The target was a YlxR domain-containing protein from Bacillota, possibly a single domain of a longer chain. Its site combined a helix bearing both charged and hydrophobic side chains with neighboring strand and loop residues. The binder was a nanobody (VHH), numbered sequentially along its chain.

Target sequence: MIKKEKRIPLRKCTICGEHKDKFNLIRVVKNKDEGISVDLTYKKNGRGAYICKSMECYEKAKKSSRLKNALQSNIDEKIYEKIKEIIMNS

Starting nanobody: EVQLVESGGGVVQPGGSLRLSCAASGFTFSSYIMAWYRQAAGIERELIASIWLSGDIDYVDSVKGRFTISRDNSENTMYLQMNSLRAEDTGLYYCARVDIARPNHFYWGQGTLVTVSS

At the start, the nanobody's CDR2 lay against the target helix around Lys82, Glu85 and Ile86, while CDR3 reached target Phe23, Tyr42 and Ile86. Each design was compared with the parent sequence, meaning the best one up to that point. All structures and binding changes were computed predictions, not measurements.

## Design 1: Leu53→Phe

With Leu53→Phe in CDR2, predicted affinity for the target decreased. Leucine had rested against target Glu85 and formed a backbone hydrogen bond with it. Phenylalanine kept both interactions and also reached target Asn89, so the contacts did not explain the decline. The substitution was dropped.

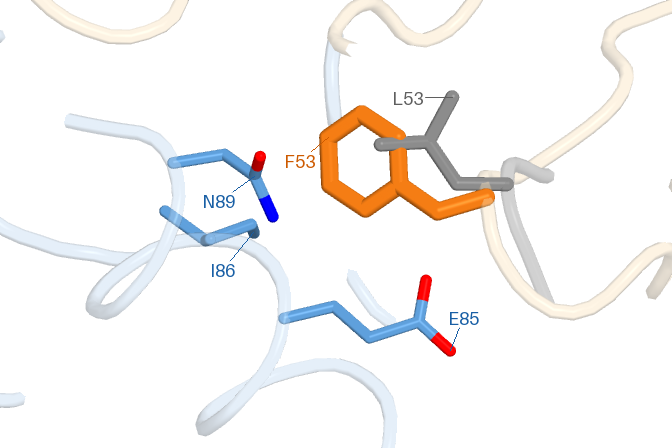
Leu53→Phe beside target Glu85, Ile86 and Asn89, with the old side chain in gray, the new one in orange and target residues in blue. These views use one predicted model apiece and draw its polar contacts as dashes; the description keeps to bonds found in a majority of the models.

## Design 2: Ile100→Leu

Placed in the parent sequence, Ile100→Leu in CDR3 appeared favorable to modelled binding. Both isomers packed against target Ile86, but leucine added a backbone hydrogen bond to target Lys53. Since neither side chain can form such a bond, the change of shape probably let the loop settle differently. Leu100 was carried forward.

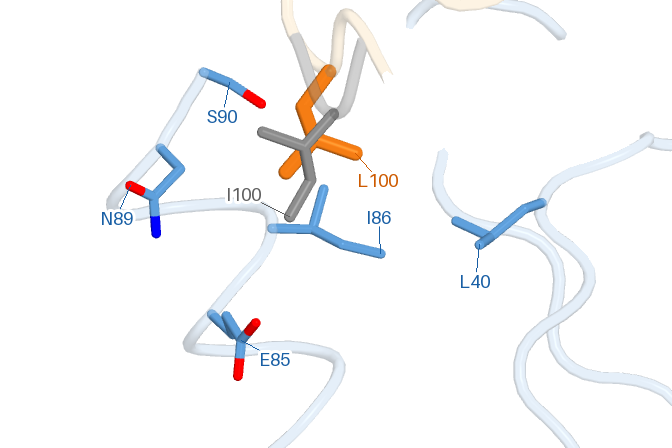
Ile100→Leu with target Leu40, Glu85, Ile86, Asn89 and Ser90.

## Design 3: Pro103→Val

The Pro103→Val variant's computed affinity was lower than that of the parent sequence. This CDR3 proline had lain against target Phe23 and Tyr42, whereas valine made no lasting contact. Proline packs well on aromatic rings and restricts the backbone, and losing either property could have mattered. Pro103 stayed.

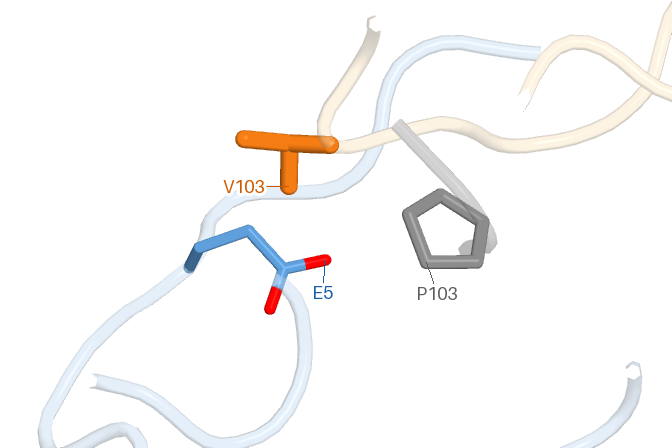
Pro103→Val near target Glu5, with the old binder laid onto the new pose.

## Design 4: Trp52→Leu/Leu100→Ile

What Trp52→Leu/Leu100→Ile did to predicted binding was reduce it sharply. In CDR2, Trp52 had spanned target Val38, Leu40, Lys82, Glu85 and Ile86, but the variant could not be placed reliably on the target. Ile100 merely restored the starting residue, which had supported a defined interface, so the missing tryptophan was the likelier main cause. Neither substitution was kept.

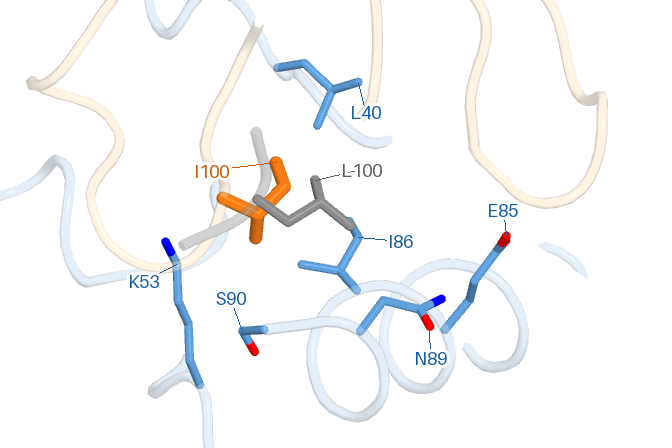
The Leu100→Ile substitution among target Leu40, Lys53, Ile86 and Asn89.

## Design 5: Trp52→Lys

When Trp52→Lys was applied, modelled binding weakened greatly, and no dependable bound arrangement emerged. Lysine put a flexible, positively charged chain where a broad ring had covered hydrophobic target residues. Lost packing and repulsion from target Lys82 were both plausible causes. The parent sequence was unchanged.

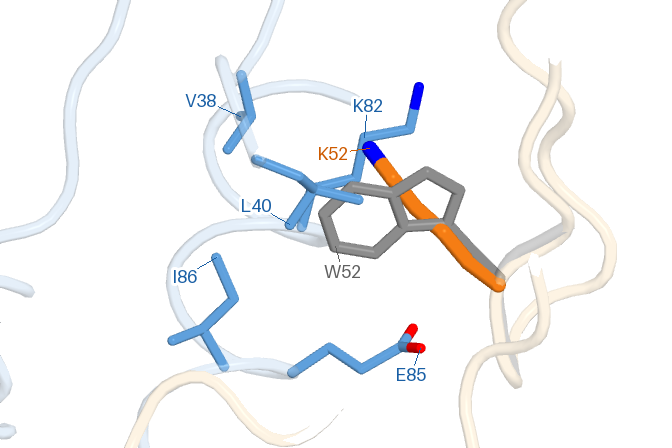
Trp52→Lys laid onto the earlier design's pose, with target Val38, Leu40, Lys82, Glu85 and Ile86.

## Design 6: Ile33→Arg

With Ile33→Arg in CDR1, expected affinity fell steeply. Isoleucine had only grazed target Leu40 and Glu85. Arginine could in principle have paired with that glutamate, but the variant's position on the target became uncertain, perhaps because there was no room for a long, charged side chain. Ile33 was retained.

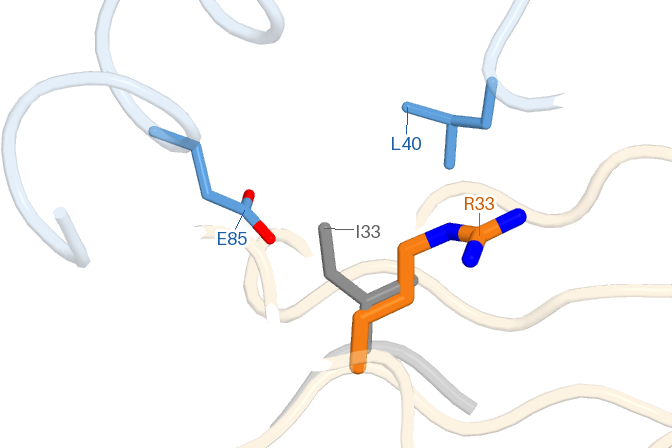
Ile33→Arg beside target Leu40 and Glu85.

## Design 7: Trp52→Phe/Leu100→Val

In the parent sequence, Trp52→Phe/Leu100→Val appeared strongly unfavorable to predicted binding. Phenylalanine still met target Leu40, Lys82 and Glu85 but no longer reached Val38 or Ile86. Valine preserved the contacts with target Lys53 and Ile86 and added Asn89. The lost packing cast suspicion on the smaller ring, although this design alone could not separate the substitutions. The pair was set aside.

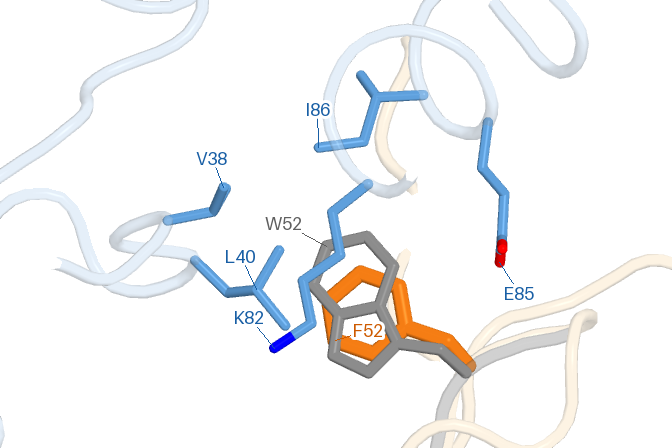
The Trp52→Phe substitution with target Val38, Leu40, Lys82, Glu85 and Ile86.

## Design 8: Trp52→Val/Leu53→Tyr

Computed affinity of the Trp52→Val/Leu53→Tyr variant was far lower than the parent's. These CDR2 neighbors had both touched target Glu85, with Leu53 also reaching Asn89 in this parent. The variant gave no trustworthy complex. Valine was probably too small to replace tryptophan, and an aromatic residue at 53 had already fared poorly, so either could have contributed. Both were dropped.

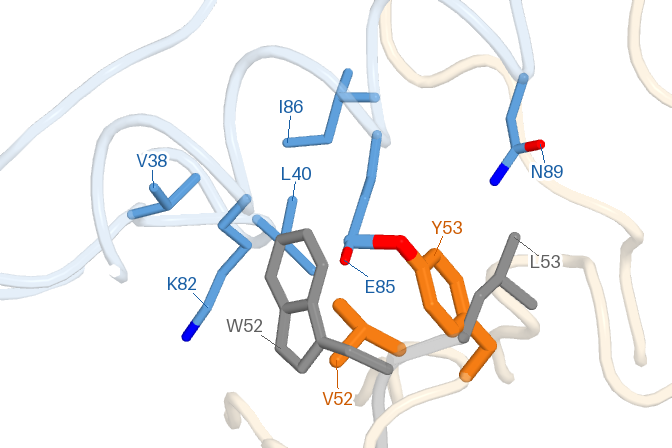
Trp52→Val/Leu53→Tyr with target Val38, Leu40, Lys82, Glu85, Ile86 and Asn89.

## Design 9: Ile33→Thr

The effect of Ile33→Thr on modelled binding was a large reduction. Threonine formed a hydrogen bond to target Glu85, while the binder's framework residue Asp61 lost contact with target Asp33. Together with the arginine result, this suggested that a nonpolar side chain at 33 helped shape the binding surface despite its light contact with the target. Isoleucine stayed.

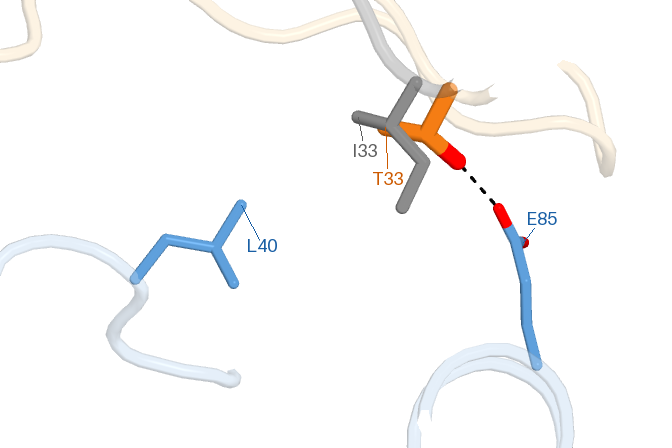
Ile33→Thr next to target Leu40 and Glu85.

## Design 10: Leu100→Val

When Leu100→Val was applied alone, predicted binding strengthened. Valine kept the backbone hydrogen bond to target Lys53 and the packing on Ile86, and also touched Asn89. The shorter side chain may have let CDR3 fit more closely against the helix. This result also pointed to Trp52→Phe as the source of the loss in design 7. Val100 entered the parent sequence.

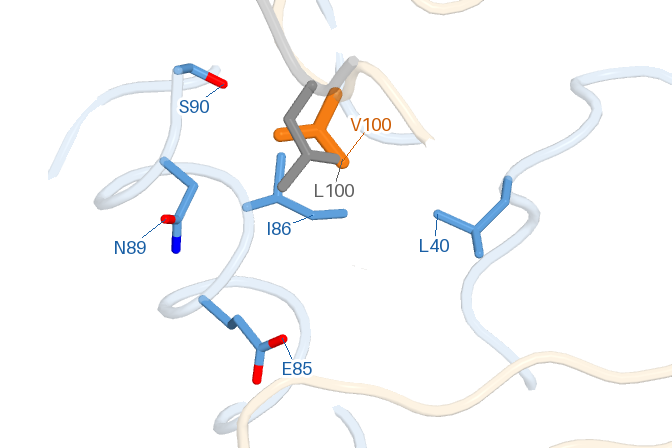
Leu100→Val with target Leu40, Glu85, Ile86, Asn89 and Ser90.

## Design 11: Trp52→Met/Pro103→Ser

With Trp52→Met/Pro103→Ser, computed affinity dropped sharply, and the binder had no well-defined placement. The pair removed both the indole against the target helix and the proline against target Phe23 and Tyr42. Each position had been sensitive on its own, so the loss could not be assigned to either. The parent sequence stood.

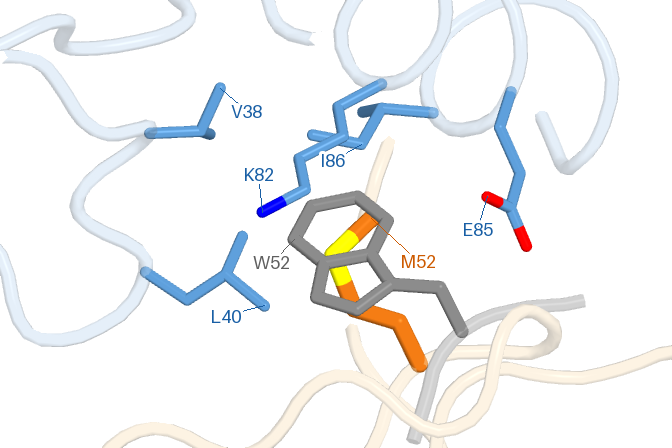
The Trp52→Met substitution with target Val38, Leu40, Lys82, Glu85 and Ile86.

## Design 12: Phe106→Asn

Introduced into the parent sequence, Phe106→Asn in CDR3 seemed favorable to predicted binding. Neither residue held a consistent contact with the target, but binder Ala101 gained a backbone hydrogen bond to target Lys53. The benefit was presumably indirect, with the smaller, polar residue changing how the loop sat. Asn106 was carried forward.

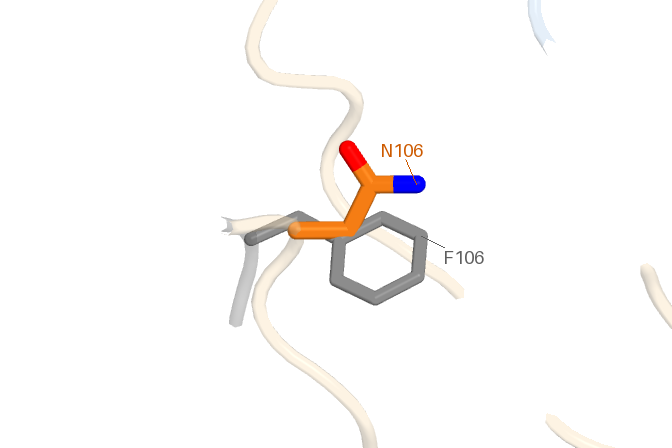
Phe106→Asn, with no target residue close enough to be drawn.

## Design 13: Trp52→Tyr

The Trp52→Tyr variant's expected affinity was much lower than the parent's. Tyrosine stayed against target Lys82, Glu85 and Ile86 but lost Val38 and Leu40. Binder Ser54 gained a hydrogen bond to target Glu85, while binder Asp56 lost its salt bridge to target Lys82, and binder Ala101 its bond to target Lys53. As with phenylalanine, a single ring apparently could not span the patch. Trp52 was retained.

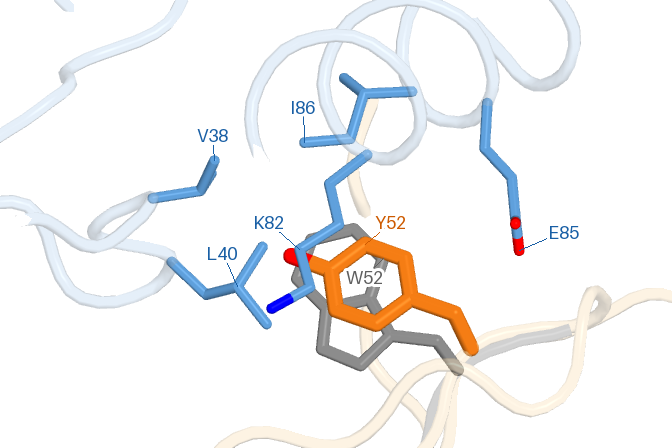
Trp52→Tyr among target Val38, Leu40, Lys82, Glu85 and Ile86.

## Design 14: Asn104→Met

Asn104→Met in CDR3 did essentially nothing to modelled binding. Both side chains leaned on target Phe23, suggesting that this contact tolerated polar and nonpolar residues. The backbone hydrogen bond between binder Ala101 and target Lys53 disappeared without an evident net cost. Asn104 stayed.

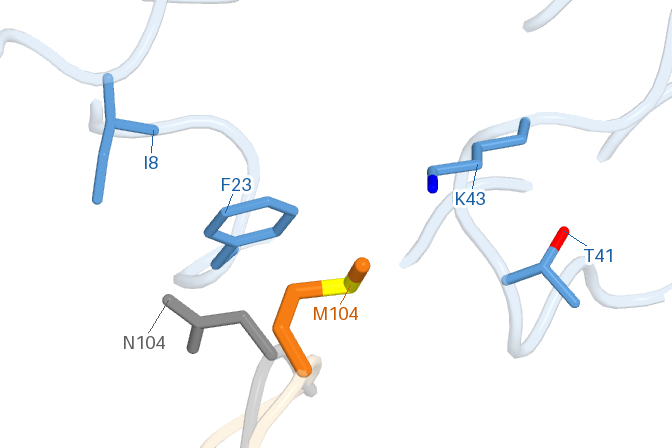
Asn104→Met with target Ile8, Phe23, Thr41 and Lys43.

## Design 15: Ala101→Ser

When Ala101→Ser was applied in CDR3, predicted binding remained about the same. Alanine had touched target Ser90 and formed the backbone bond to Lys53, whereas serine only brushed those residues, Phe23 and Asn89. Binder Val60 gained contact with target Glu34, possibly offsetting the looser fit. The substitution was not adopted.

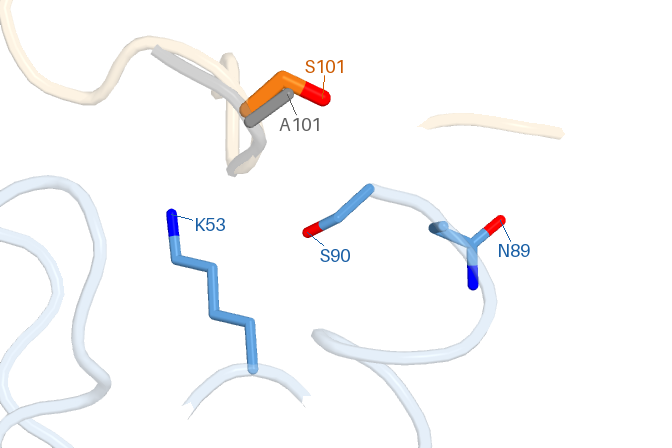
Ala101→Ser near target Lys53, Asn89 and Ser90.

## Design 16: Asp58→Pro

With Asp58→Pro in CDR2, computed affinity decreased greatly. Aspartate had formed a salt bridge with target Lys82, and the variant yielded no reliable binding geometry. Proline removed the negative charge and may also have distorted the backbone, effects that could not be told apart here. Asp58 was kept.

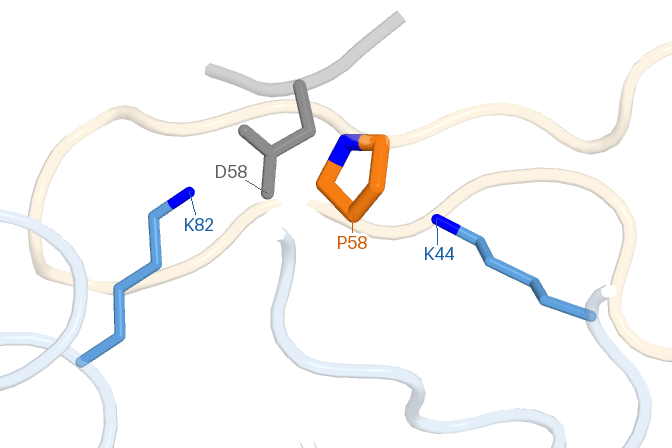
Asp58→Pro with target Lys44 and Lys82.

## Design 17: Leu53→Ile/Asp99→Asn

Placed together in the parent sequence, Leu53→Ile/Asp99→Asn appeared favorable to modelled binding. Isoleucine reproduced leucine's packing and backbone hydrogen bond with target Glu85. Position 99 in CDR3 had no persistent target contact before or after, and binder Ala101 lost its bond to target Lys53. The contacts thus left the gain unexplained, and neither substitution could be credited alone. Both were carried forward.

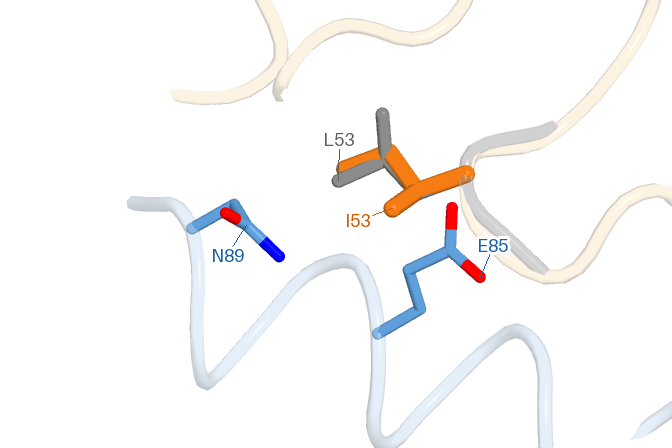
The Leu53→Ile substitution beside target Glu85 and Asn89.

## Design 18: Ser54→Gly

The Ser54→Gly variant's predicted affinity was about the same as the parent's. Glycine preserved this CDR2 position's backbone hydrogen bond to target Glu85, suggesting that the serine hydroxyl contributed little. Ser54 remained.

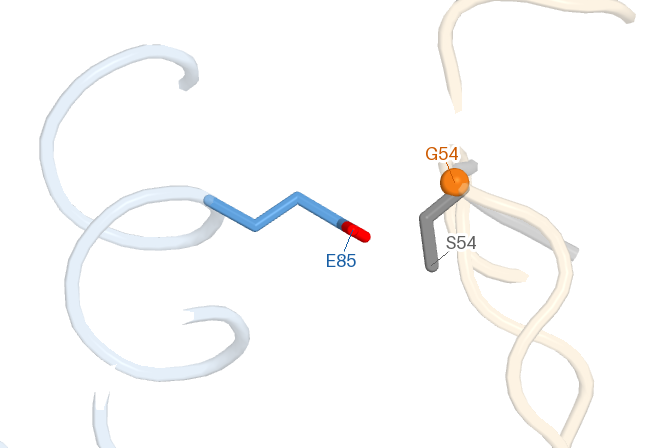
Ser54→Gly beside target Glu85.

## The resulting nanobody

Design 17 was the best overall, with predicted binding far better than that of the start. It carried Leu53→Ile/Asp99→Asn/Ile100→Val/Phe106→Asn.

Final sequence: EVQLVESGGGVVQPGGSLRLSCAASGFTFSSYIMAWYRQAAGIERELIASIWISGDIDYVDSVKGRFTISRDNSENTMYLQMNSLRAEDTGLYYCARVNVARPNHNYWGQGTLVTVSS

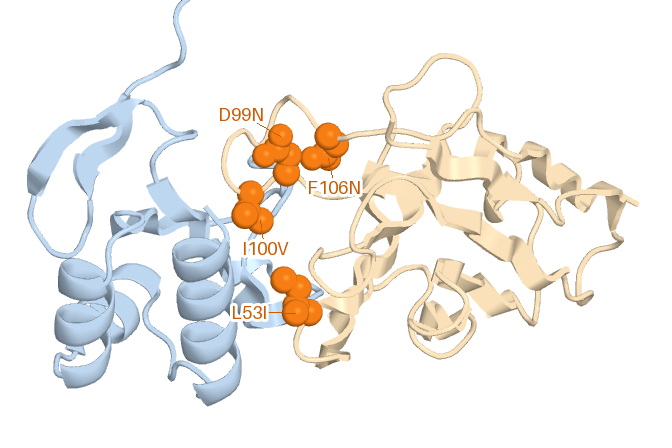
The whole final complex, with the target in pale blue, the binder in pale orange and the side chains that differ from the start as orange spheres.

## What the target wanted from a binder

Above all, the predictions favored tryptophan at binder position 52, reaching from target Val38 and Leu40 across to Lys82, Glu85 and Ile86 on the helix. Every design that replaced it fared far worse, even with another aromatic residue. Nearby acidic side chains complemented the target's lysines: in the final model, binder Asp56 paired with Lys78 and Lys82, and binder Asp58 with Lys82. Binder positions 53 and 54 held target Glu85 through backbone hydrogen bonds, with an aliphatic residue preferred at 53 and serine or glycine accepted at 54.

In CDR3, the predictions favored a compact valine at 100 against target Ile86 and Asn89, and proline at 103 against target Phe23 and Tyr42. Position 101 tolerated serine, and 104 tolerated methionine. Away from direct contact, asparagine was preferred to phenylalanine at 106, while Asn99 was supported only together with Ile53. The framework completed the modelled interface, with binder Glu44 pairing with target Lys43, Leu47 resting on target Thr41, and Val60 and Asp61 meeting target Glu34.

The predictions argued against smaller side chains at 52, aromatic ones at 53, polar or charged replacements for Ile33, proline at 58 and the loss of Pro103. An added contact did not by itself signal better predicted binding, as Phe53 and Thr33 showed.